# Reading a Nanobody Interface on Purine Nucleoside Phosphorylase

## The starting design and how it sits

The target is purine nucleoside phosphorylase from the marine cyanobacterium Prochlorococcus, an enzyme of a family that splits purine nucleosides using phosphate. The chain modelled here may be only one domain of it.

Target sequence: MYFSKDEIYIQNKKFEYYSSPILSQNNFKHAYFTKSCSEKFLPLLGNHFKENSINCVSNQIHSNVIVFGSHSHKGTKTDADGLFGNKCSQNLWVYTADCMPIFFADKRTRNVAILHCGRKGLEKKIIKNLVKIFDTFGTSRDDLLVAIGPAISKEHYLVDKMTLKEFYRKAENKNITFRLTKPKKDFCFRYSNNFREQKLNQLDLKRSAYRQLLNENIAHTNIDISNLCTYKFNNEFYSWRRSKTISRQWNLICS

The binder is a nanobody, a single antibody domain of 121 residues that usually meets its target through three loops, CDR1, CDR2 and CDR3.

Starting design: QVQLQESGGGLVQPGGSLRLSCAASGRTFSIISMSWFRQAPGKEREFVAVAHDVINSDFYADSVQGRFTVSRDDAKNTVYLQMNSLKPEDTAVYYCAILIVDRSGNRPYYWGQGTQVTVSA

The two are predicted to dock like this:
Amino acid sequence: MYFSKDEIYIQNKKFEYYSSPILSQNNFKHAYFTKSCSEKFLPLLGNHFKENSINCVSNQIHSNVIVFGSHSHKGTKTDADGLFGNKCSQNLWVYTADCMPIFFADKRTRNVAILHCGRKGLEKKIIKNLVKIFDTFGTSRDDLLVAIGPAISKEHYLVDKMTLKEFYRKAENKNITFRLTKPKKDFCFRYSNNFREQKLNQLDLKRSAYRQLLNENIAHTNIDISNLCTYKFNNEFYSWRRSKTISRQWNLICS
Amino acid sequence: QVQLQESGGGLVQPGGSLRLSCAASGRTFSIISMSWFRQAPGKEREFVAVAHDVINSDFYADSVQGRFTVSRDDAKNTVYLQMNSLKPEDTAVYYCAILIVDRSGNRPYYWGQGTQVTVSA
Repeated sequence: MYFSKDEIYIQNKKFEYYSSPILSQNNFKHAYFTKSCSEKFLPLLGNHFKENSINCVSNQIHSNVIVFGSHSHKGTKTDADGLFGNKCSQNLWVYTADCMPIFFADKRTRNVAILHCGRKGLEKKIIKNLVKIFDTFGTSRDDLLVAIGPAISKEHYLVDKMTLKEFYRKAENKNITFRLTKPKKDFCFRYSNNFREQKLNQLDLKRSAYRQLLNENIAHTNIDISNLCTYKFNNEFYSWRRSKTISRQWNLICS
Repeated sequence: QVQLQESGGGLVQPGGSLRLSCAASGRTFSIISMSWFRQAPGKEREFVAVAHDVINSDFYADSVQGRFTVSRDDAKNTVYLQMNSLKPEDTAVYYCAILIVDRSGNRPYYWGQGTQVTVSA
């Protein structure tokens, strides 16, 4: 795995996080925190990464809505699933449990943005909406860097047939008649609705996000993708699909 | 240090096919992607196709979609480009490229020397 894992100790507490090589190489301060970070630590960790910064957070509703960081912070949260930072000293946070935390950075203007992006966000084209905002700030596609953090992998994200058809239609502009027979060598094949759904109806969030990014003319060399599965790595990440938990990991990029 | 060896270029008539291959050799590294680019005379180098390590799917430039197929053999660290229904506008030097992550977390990009593909009657 090529995302770096690091740790920091503050006030006798350890915080572990992952970082993207492309964002680090271009000097963007960011972190995909593990379970070690809960919401009460955002001021502490935000200050550690960028002193004297405002912590921008939103009320996430699985939408395609993006707001400026200055319009959404503690005490004044706005309904949104993306934050755009166009001023210095903004810490942009999203919280996840299986959905993708996606960081965007313009290496020339230094503007940054963050998305909470799951199935519905992909269907509603939150990525395209964000790229349009970068366009209004004069961002060149060659300068736009993207990192997709830990999220649920396809092997653990099983959906019913209708959900899968609707997703491909909306997110990838494809109509699918799905009559796939799963090869037996992949699974123990059984008469079980759960087992049959696992073999037939995997939804690959990271793949679909990558396709949408390429369709927006973002160079494939500018895209980092974590291979970490929030479902599989229970010791490091919360997963809603695994346990229906209300707990979340937190993800940060600094302006 | 990674070295790339391309092969399979040549002269072909319109409507014909060619298969390019590119073998990567060198020290151990984590591969992000293996890809093909091309550069026609007097033009900038452009993306053709990519096989990404994390995503088990291939992606193509619009100009080659449906005609070109990229594939990789991970055991040999080799990427292939099957080019069908070739057109004169596909004439270019075709470059293999590999994007890796080294131990320091840097993302070096290695290019092959290129192989000429000429589509002419």

Residues are numbered sequentially along each chain. Nothing here has been measured in a binding experiment; structures and outcomes alike are computed.

The starting design has no settled placement on the target: the model gives no pose that can be trusted, so no contact can be read from it. It serves as the first reference. Each variant is compared with the reference of its moment, and replaces it only if it is predicted to bind better.

## The first and second loops

Problem: What does Thr28Ser/His52Asn do to the binder's affinity for the target? Residue 28 lies in CDR1 and residue 52 in CDR2.

Solution: It lowers it, by prediction, and the reference stays as it was. Neither the old side chains nor the new ones have a trustworthy position against the target, so the contacts cannot explain the drop. Nor can the loss be assigned to one replacement, since the two come together.

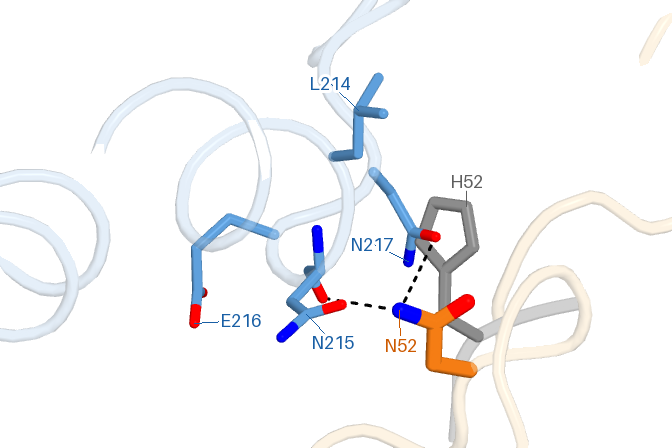
Close-up of His52Asn, old side chain gray, new one orange and target residues blue, including Leu214 and Glu216, with the old binder laid onto the new pose. Dashes in these pictures mark polar contacts in a single prediction; the discussion ignores those that don't recur across predictions.

Problem: Judge the Ile55Val/Phe59Ser variant: does binding to the target drop? Both residues belong to CDR2.

Solution: Yes, predicted binding drops, and the reference is kept. The pose is again too uncertain to read contacts before or after. Both replacements trim hydrophobic side chains, and Phe59Ser also removes an aromatic ring, so a loss of greasy surface is a plausible reason, though only an inference. The two effects cannot be separated.

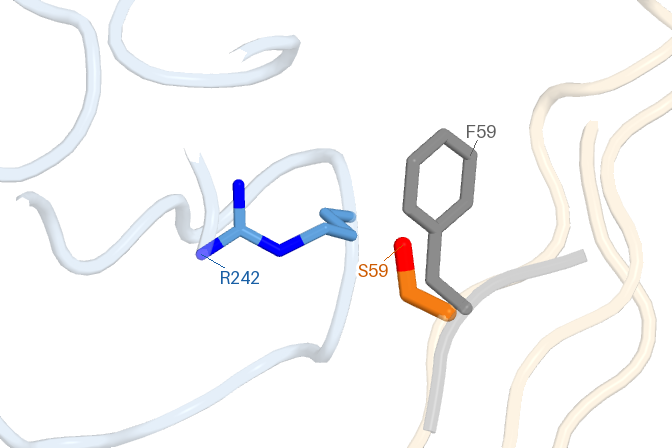
Close-up of Phe59Ser with the target's Arg242, the old binder laid onto the new pose.

## The third loop and its neighbours

Problem: Evaluate the effect of Gly105Tyr on the affinity of the binder for the target. Residue 105 sits in CDR3.

Solution: Affinity is predicted to increase, and Tyr105 is carried forward into the new reference. Glycine has no side chain to offer, and its placement is unclear. The tyrosine lies against the target's Tyr2, Ser4 and Pro21. The likely benefit is a broad aromatic surface where there was none, well matched to a neighbouring tyrosine and proline.

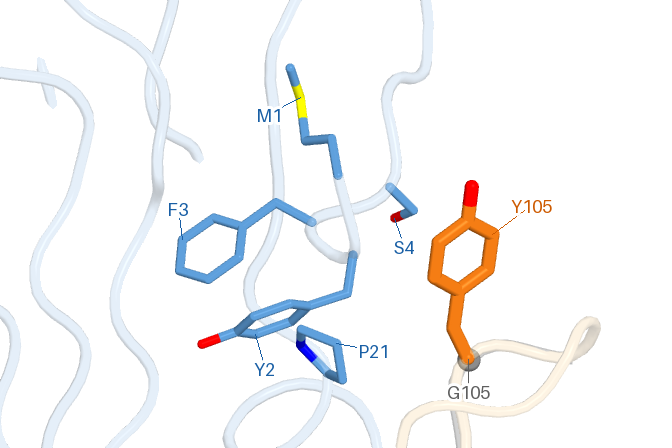
Close-up of Gly105Tyr with the target's Met1, Tyr2, Phe3, Ser4 and Pro21.

Problem: Is complex formation with the target favoured or disfavoured by His52Asn, now made alone in CDR2?

Solution: Disfavoured, according to the model, so His52 stays in the reference. There the histidine rests against the target's Tyr210 and Ile225; with asparagine, the pose can no longer be trusted. Asparagine is smaller and has no aromatic ring, which probably makes it a poorer partner for a tyrosine and an isoleucine.

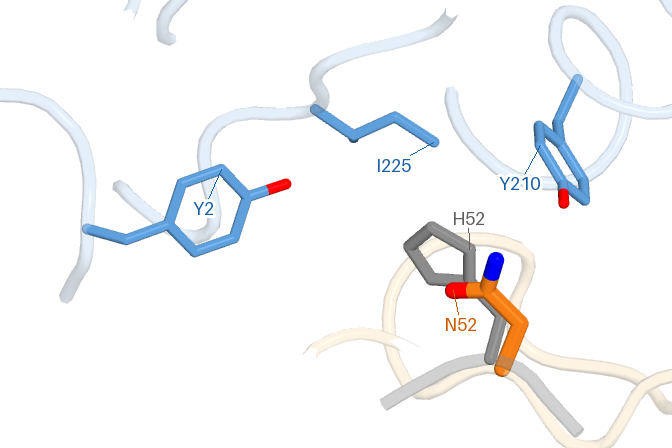
Close-up of His52Asn with the target's Tyr2, Tyr210 and Ile225, the variant laid onto the earlier design's pose.

Problem: Does Ser30Arg/Ile55Leu undermine what the reference already does well against the target? The first replacement is in CDR1, the second in CDR2.

Solution: No, it builds on it, with a large predicted gain, and both replacements are carried forward. Ser30 has no steady contact with the target, whereas Arg30 lies along the target's Tyr2. Leu55 keeps the contacts Ile55 makes with Arg207, Tyr210 and Ile225, and adds Lys206. There are costs: His52 no longer touches Ile225, and Ser57 loses a hydrogen bond to Arg207. Arginine's greater length plausibly helps it reach the target, but this variant alone cannot divide the gain between the two.

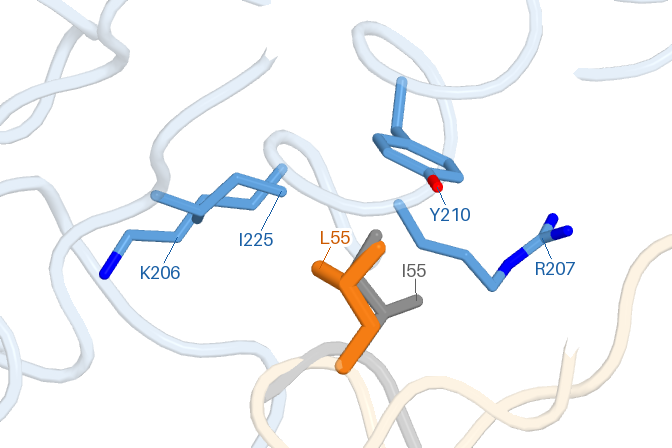
Close-up of Ile55Leu with the target's Lys206, Arg207, Tyr210 and Ile225.

Problem: Suppose someone swapped in Leu55Ile/Tyr105Gly, restoring the starting residues in CDR2 and CDR3. Would that be an upgrade for binding?

Solution: No, a downgrade, and a large one by prediction; the reference keeps Leu55 and Tyr105. In the reference, Leu55 covers the target's Lys206, Arg207, Tyr210 and Ile225, while Tyr105 meets Met1, Tyr2, Phe3, Ser4 and Pro21. In the variant neither position has a dependable pose. Losing the tyrosine's aromatic surface is a likely contributor, since Gly105Tyr helped when made alone, but the share due to Leu55Ile remains unknown.

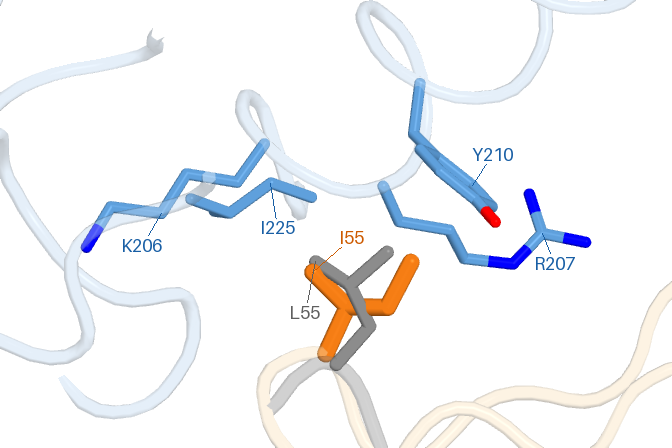
Close-up of Leu55Ile with the target's Lys206, Arg207, Tyr210 and Ile225.

## The heart of the second loop

Problem: What does Phe59Trp, in CDR2, do to the binder's affinity for the target?

Solution: It lowers it sharply, by prediction, and Phe59 remains. The phenylalanine sits among the target's Arg207, Tyr210, Arg211 and Leu214, and with tryptophan no reliable pose survives. Tryptophan is also aromatic but bulkier, so the space here may simply suit the smaller ring.

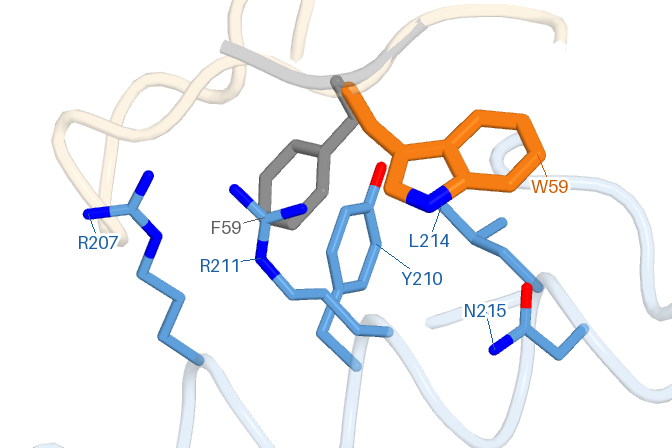
Close-up of Phe59Trp with the target's Arg207, Tyr210, Arg211, Leu214 and Asn215.

Problem: Judge the Leu55Glu variant, again in CDR2: does binding to the target drop?

Solution: Yes, it is expected to drop a long way, and Leu55 stays. Since the target's Lys206 and Arg207 are both positively charged, a negative glutamate might look attractive. Yet the leucine also rests on Tyr210 and Ile225, and the glutamate variant has no trustworthy pose. The likely reason is that a charged side chain is a poor substitute for a greasy one against that part of the surface.

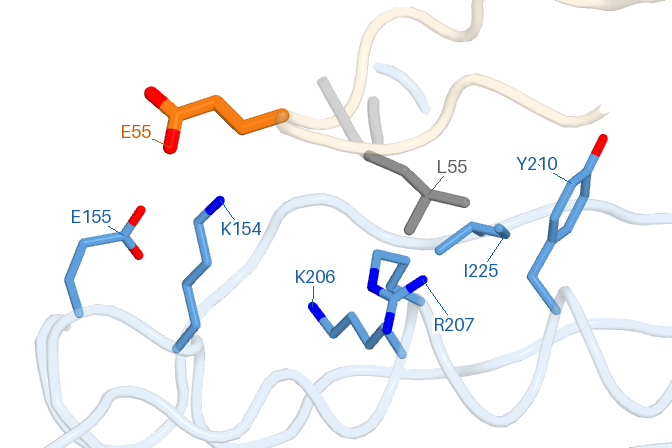
Close-up of Leu55Glu with target residues including Lys206, Arg207, Tyr210 and Ile225, the variant laid onto the earlier design's pose.

## Where the second and third loops share the surface

Problem: Evaluate the effect of Asn106Leu, in CDR3, on the affinity of the binder for the target.

Solution: There is no discernible effect on predicted affinity, and the reference keeps Asn106. The asparagine only grazes the target's Gln25, while the leucine lies more fully against it. That extra contact brings no predicted benefit, perhaps because a greasy side chain gains little from a polar glutamine.

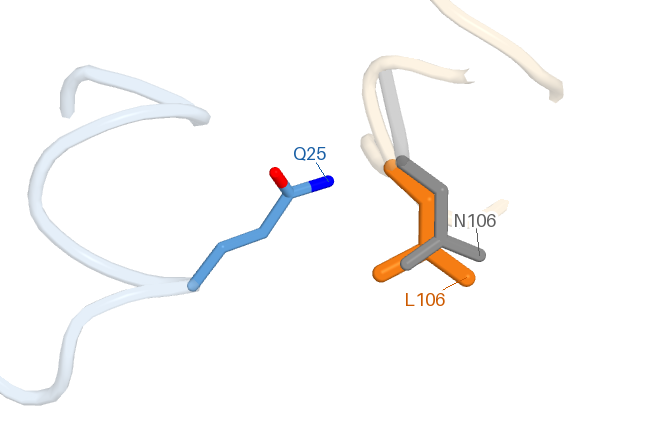
Close-up of Asn106Leu with the target's Gln25.

Problem: Is complex formation with the target favoured or disfavoured by Val54Ile/Tyr109Ser, which pairs a CDR2 position with one in CDR3?

Solution: Disfavoured, the model suggests, so the reference is unchanged. Ile54 keeps Val54's contact with the target's Tyr2 but loses those with Ile225 and Asn227. Ser109 still touches Thr221 but gives up Tyr109's hydrogen bond to His220. The whole pose also shifts: Ser33 gains a hydrogen bond to His220, while the backbone hydrogen bond from Ile31 to Tyr2 disappears. Serine's smaller size may matter, but with two replacements and a moved binder, the cause stays open.

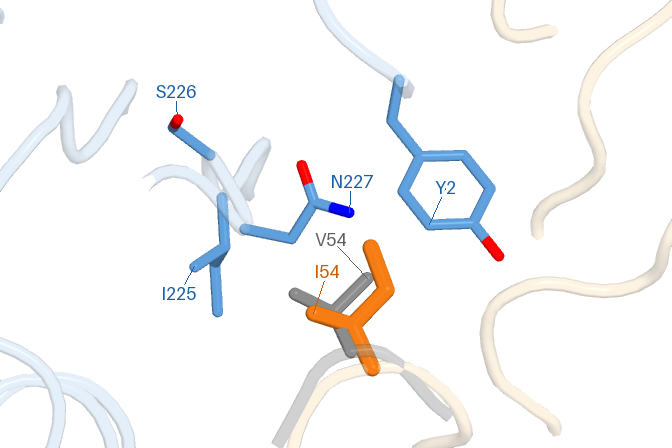
Close-up of Val54Ile with the target's Tyr2, Ile225, Ser226 and Asn227.

Problem: Does Ile32Ala/Leu55Trp, in CDR1 and CDR2, undermine what the reference already does well against the target?

Solution: Yes, it undermines it, with a large predicted loss, and neither replacement is kept. Ile32 touches the target's Tyr2, and Leu55 covers Lys206, Arg207, Tyr210 and Ile225; the variant has no confident placement for either new residue. One side chain shrinks and the other grows, so a poorer fit is plausible at both places, but the variant does not show which matters more.

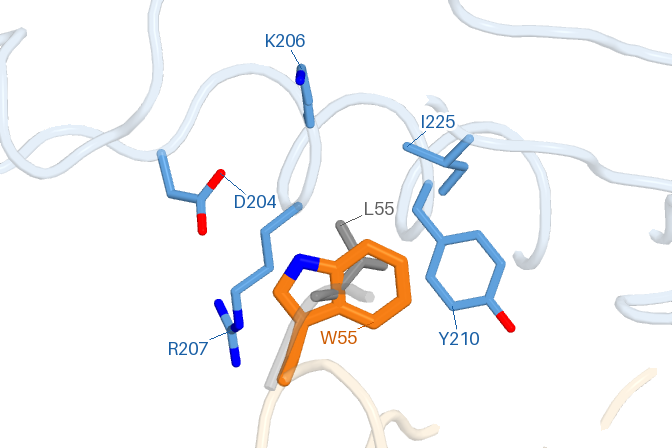
Close-up of Leu55Trp with the target's Asp204, Lys206, Arg207, Tyr210 and Ile225.

Problem: Suppose someone swapped in Asp58Thr in CDR2. Would that be an upgrade for binding?

Solution: Yes, an upgrade by prediction, and Thr58 is carried forward. The contacts do not explain it. Asp58 has only a marginal contact with the target's Arg211, Thr58 an equally marginal one with Arg207, and Tyr109 even loses its hydrogen bond to His220. Giving up a negative charge near an arginine would not be an obvious improvement, so the reason remains unknown.

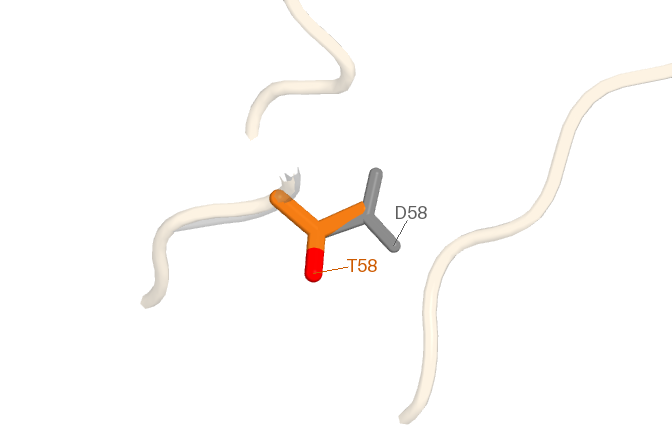
Close-up of Asp58Thr, with no target residue close enough to be drawn.

Problem: What does Val54Ile, this time alone in CDR2, do to the binder's affinity for the target?

Solution: Nothing meaningful; predicted affinity holds steady, and Val54 is retained. Either side chain touches the target's Tyr2, Ile225 and Asn227. The two are similar greasy residues, which fits the even result. It also hints that Tyr109Ser accounts for much of the earlier paired loss, although the reference has since gained Thr58.

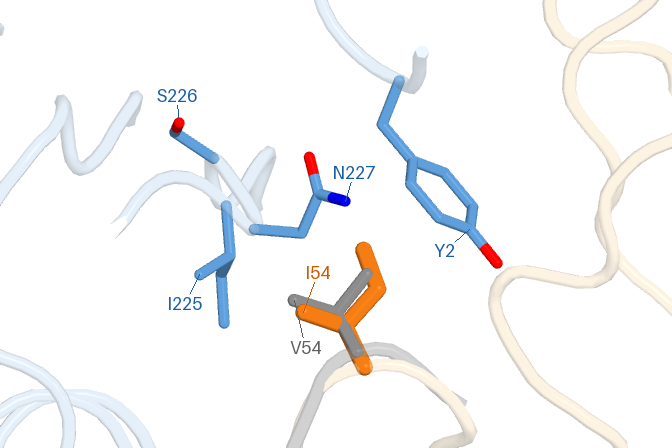
Close-up of Val54Ile with the target's Tyr2, Ile225, Ser226 and Asn227.

## The first loop and the edge of the third

Problem: Judge the Arg30Ser variant, which returns a CDR1 position to its starting residue: does binding to the target drop?

Solution: Yes, it is predicted to drop, and Arg30 stays. The arginine's side chain hydrogen-bonds to the backbone of the target's Met1 and lies against Met1 and Tyr2. Serine barely reaches Met1, and Val101 in CDR3 also loses its contact with Tyr2. The shorter side chain probably cannot replace what arginine provides. Made alone, this replacement supports a real share for Arg30 in the earlier paired gain, within the model.

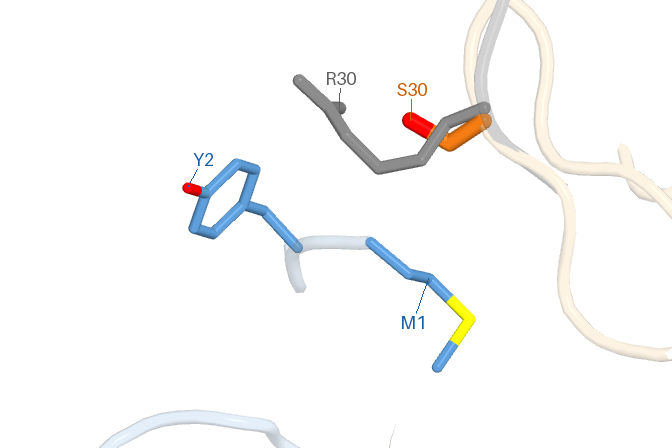
Close-up of Arg30Ser with the target's Met1 and Tyr2.

Problem: Evaluate the effect of Leu99Ala/Asn106Arg, both in CDR3, on the affinity of the binder for the target.

Solution: Affinity is predicted to decrease greatly, and the reference stands. Leu99 touches the target's Thr221, but Ala99 has no steady contact. Asn106 hydrogen-bonds to Gln25, whereas Arg106 only lies against it. Nearby, Arg107 loses its contact with Pro21. Alanine's small size may leave a gap, but the replacements are not tested separately, so neither can be blamed alone.

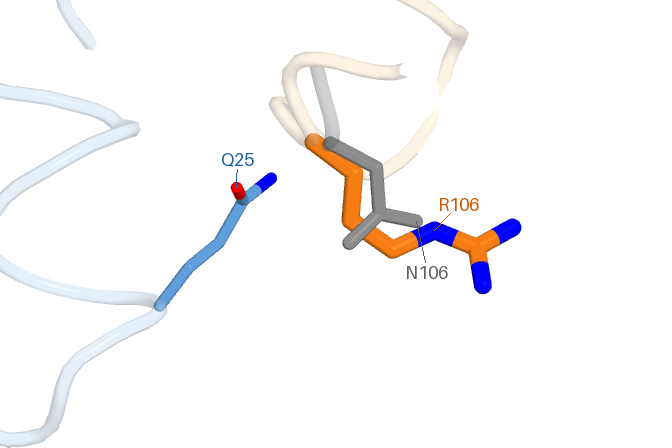
Close-up of Asn106Arg with the target's Gln25.

The best design overall is therefore the reference carrying Ser30Arg, Ile55Leu, Asp58Thr and Gly105Tyr. It is predicted to bind far better than the starting design, and its modelled interface is confident.

Final design: QVQLQESGGGLVQPGGSLRLSCAASGRTFRIISMSWFRQAPGKEREFVAVAHDVLNSTFYADSVQGRFTVSRDDAKNTVYLQMNSLKPEDTAVYYCAILIVDRSYNRPYYWGQGTQVTVSA

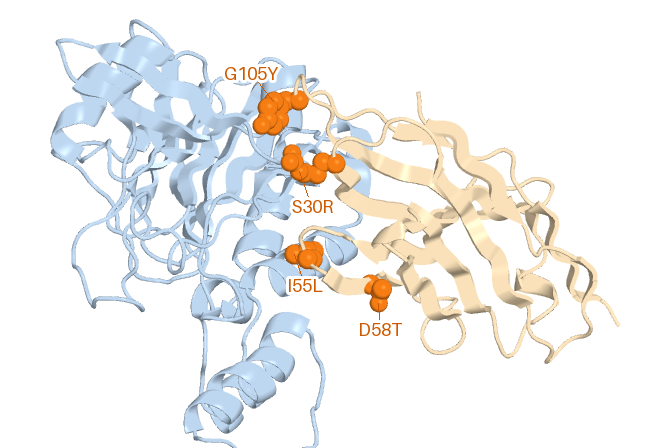
The whole final complex, target pale blue and binder pale orange, with the side chains that differ from the start as orange spheres.

## What this target wants from a binder

The predictions favour greasy and aromatic side chains in CDR2, set against the target's Arg207, Tyr210, Leu214 and Ile225. Phenylalanine suits position 59: tryptophan alone is predicted to be much worse, and serine fares badly in a pair. Leucine suits position 55, where glutamate fails alone; isoleucine and tryptophan appear only in losing pairs, so their own effects are less certain. Histidine is preferred to asparagine at 52, while valine and isoleucine are interchangeable at 54. Threonine is favoured over aspartate at 58, for reasons the contacts do not reveal.

Around the target's Tyr2, the predictions favour a long arginine at position 30 and a tyrosine at 105, each supported by a replacement made alone. In the final model, Arg107 also forms a salt bridge with the target's Asp224, which makes it sensible to keep, though no variant tests it.

The advice is to avoid placing a charge at 55 or extra bulk at 59, and to be cautious about trimming Ile32, Leu99 or Tyr109, whose losses come only in pairs. Position 106 accepts leucine without benefit, while arginine there remains unresolved. More contact is not always better: a side chain should also match the size and polarity of what it meets.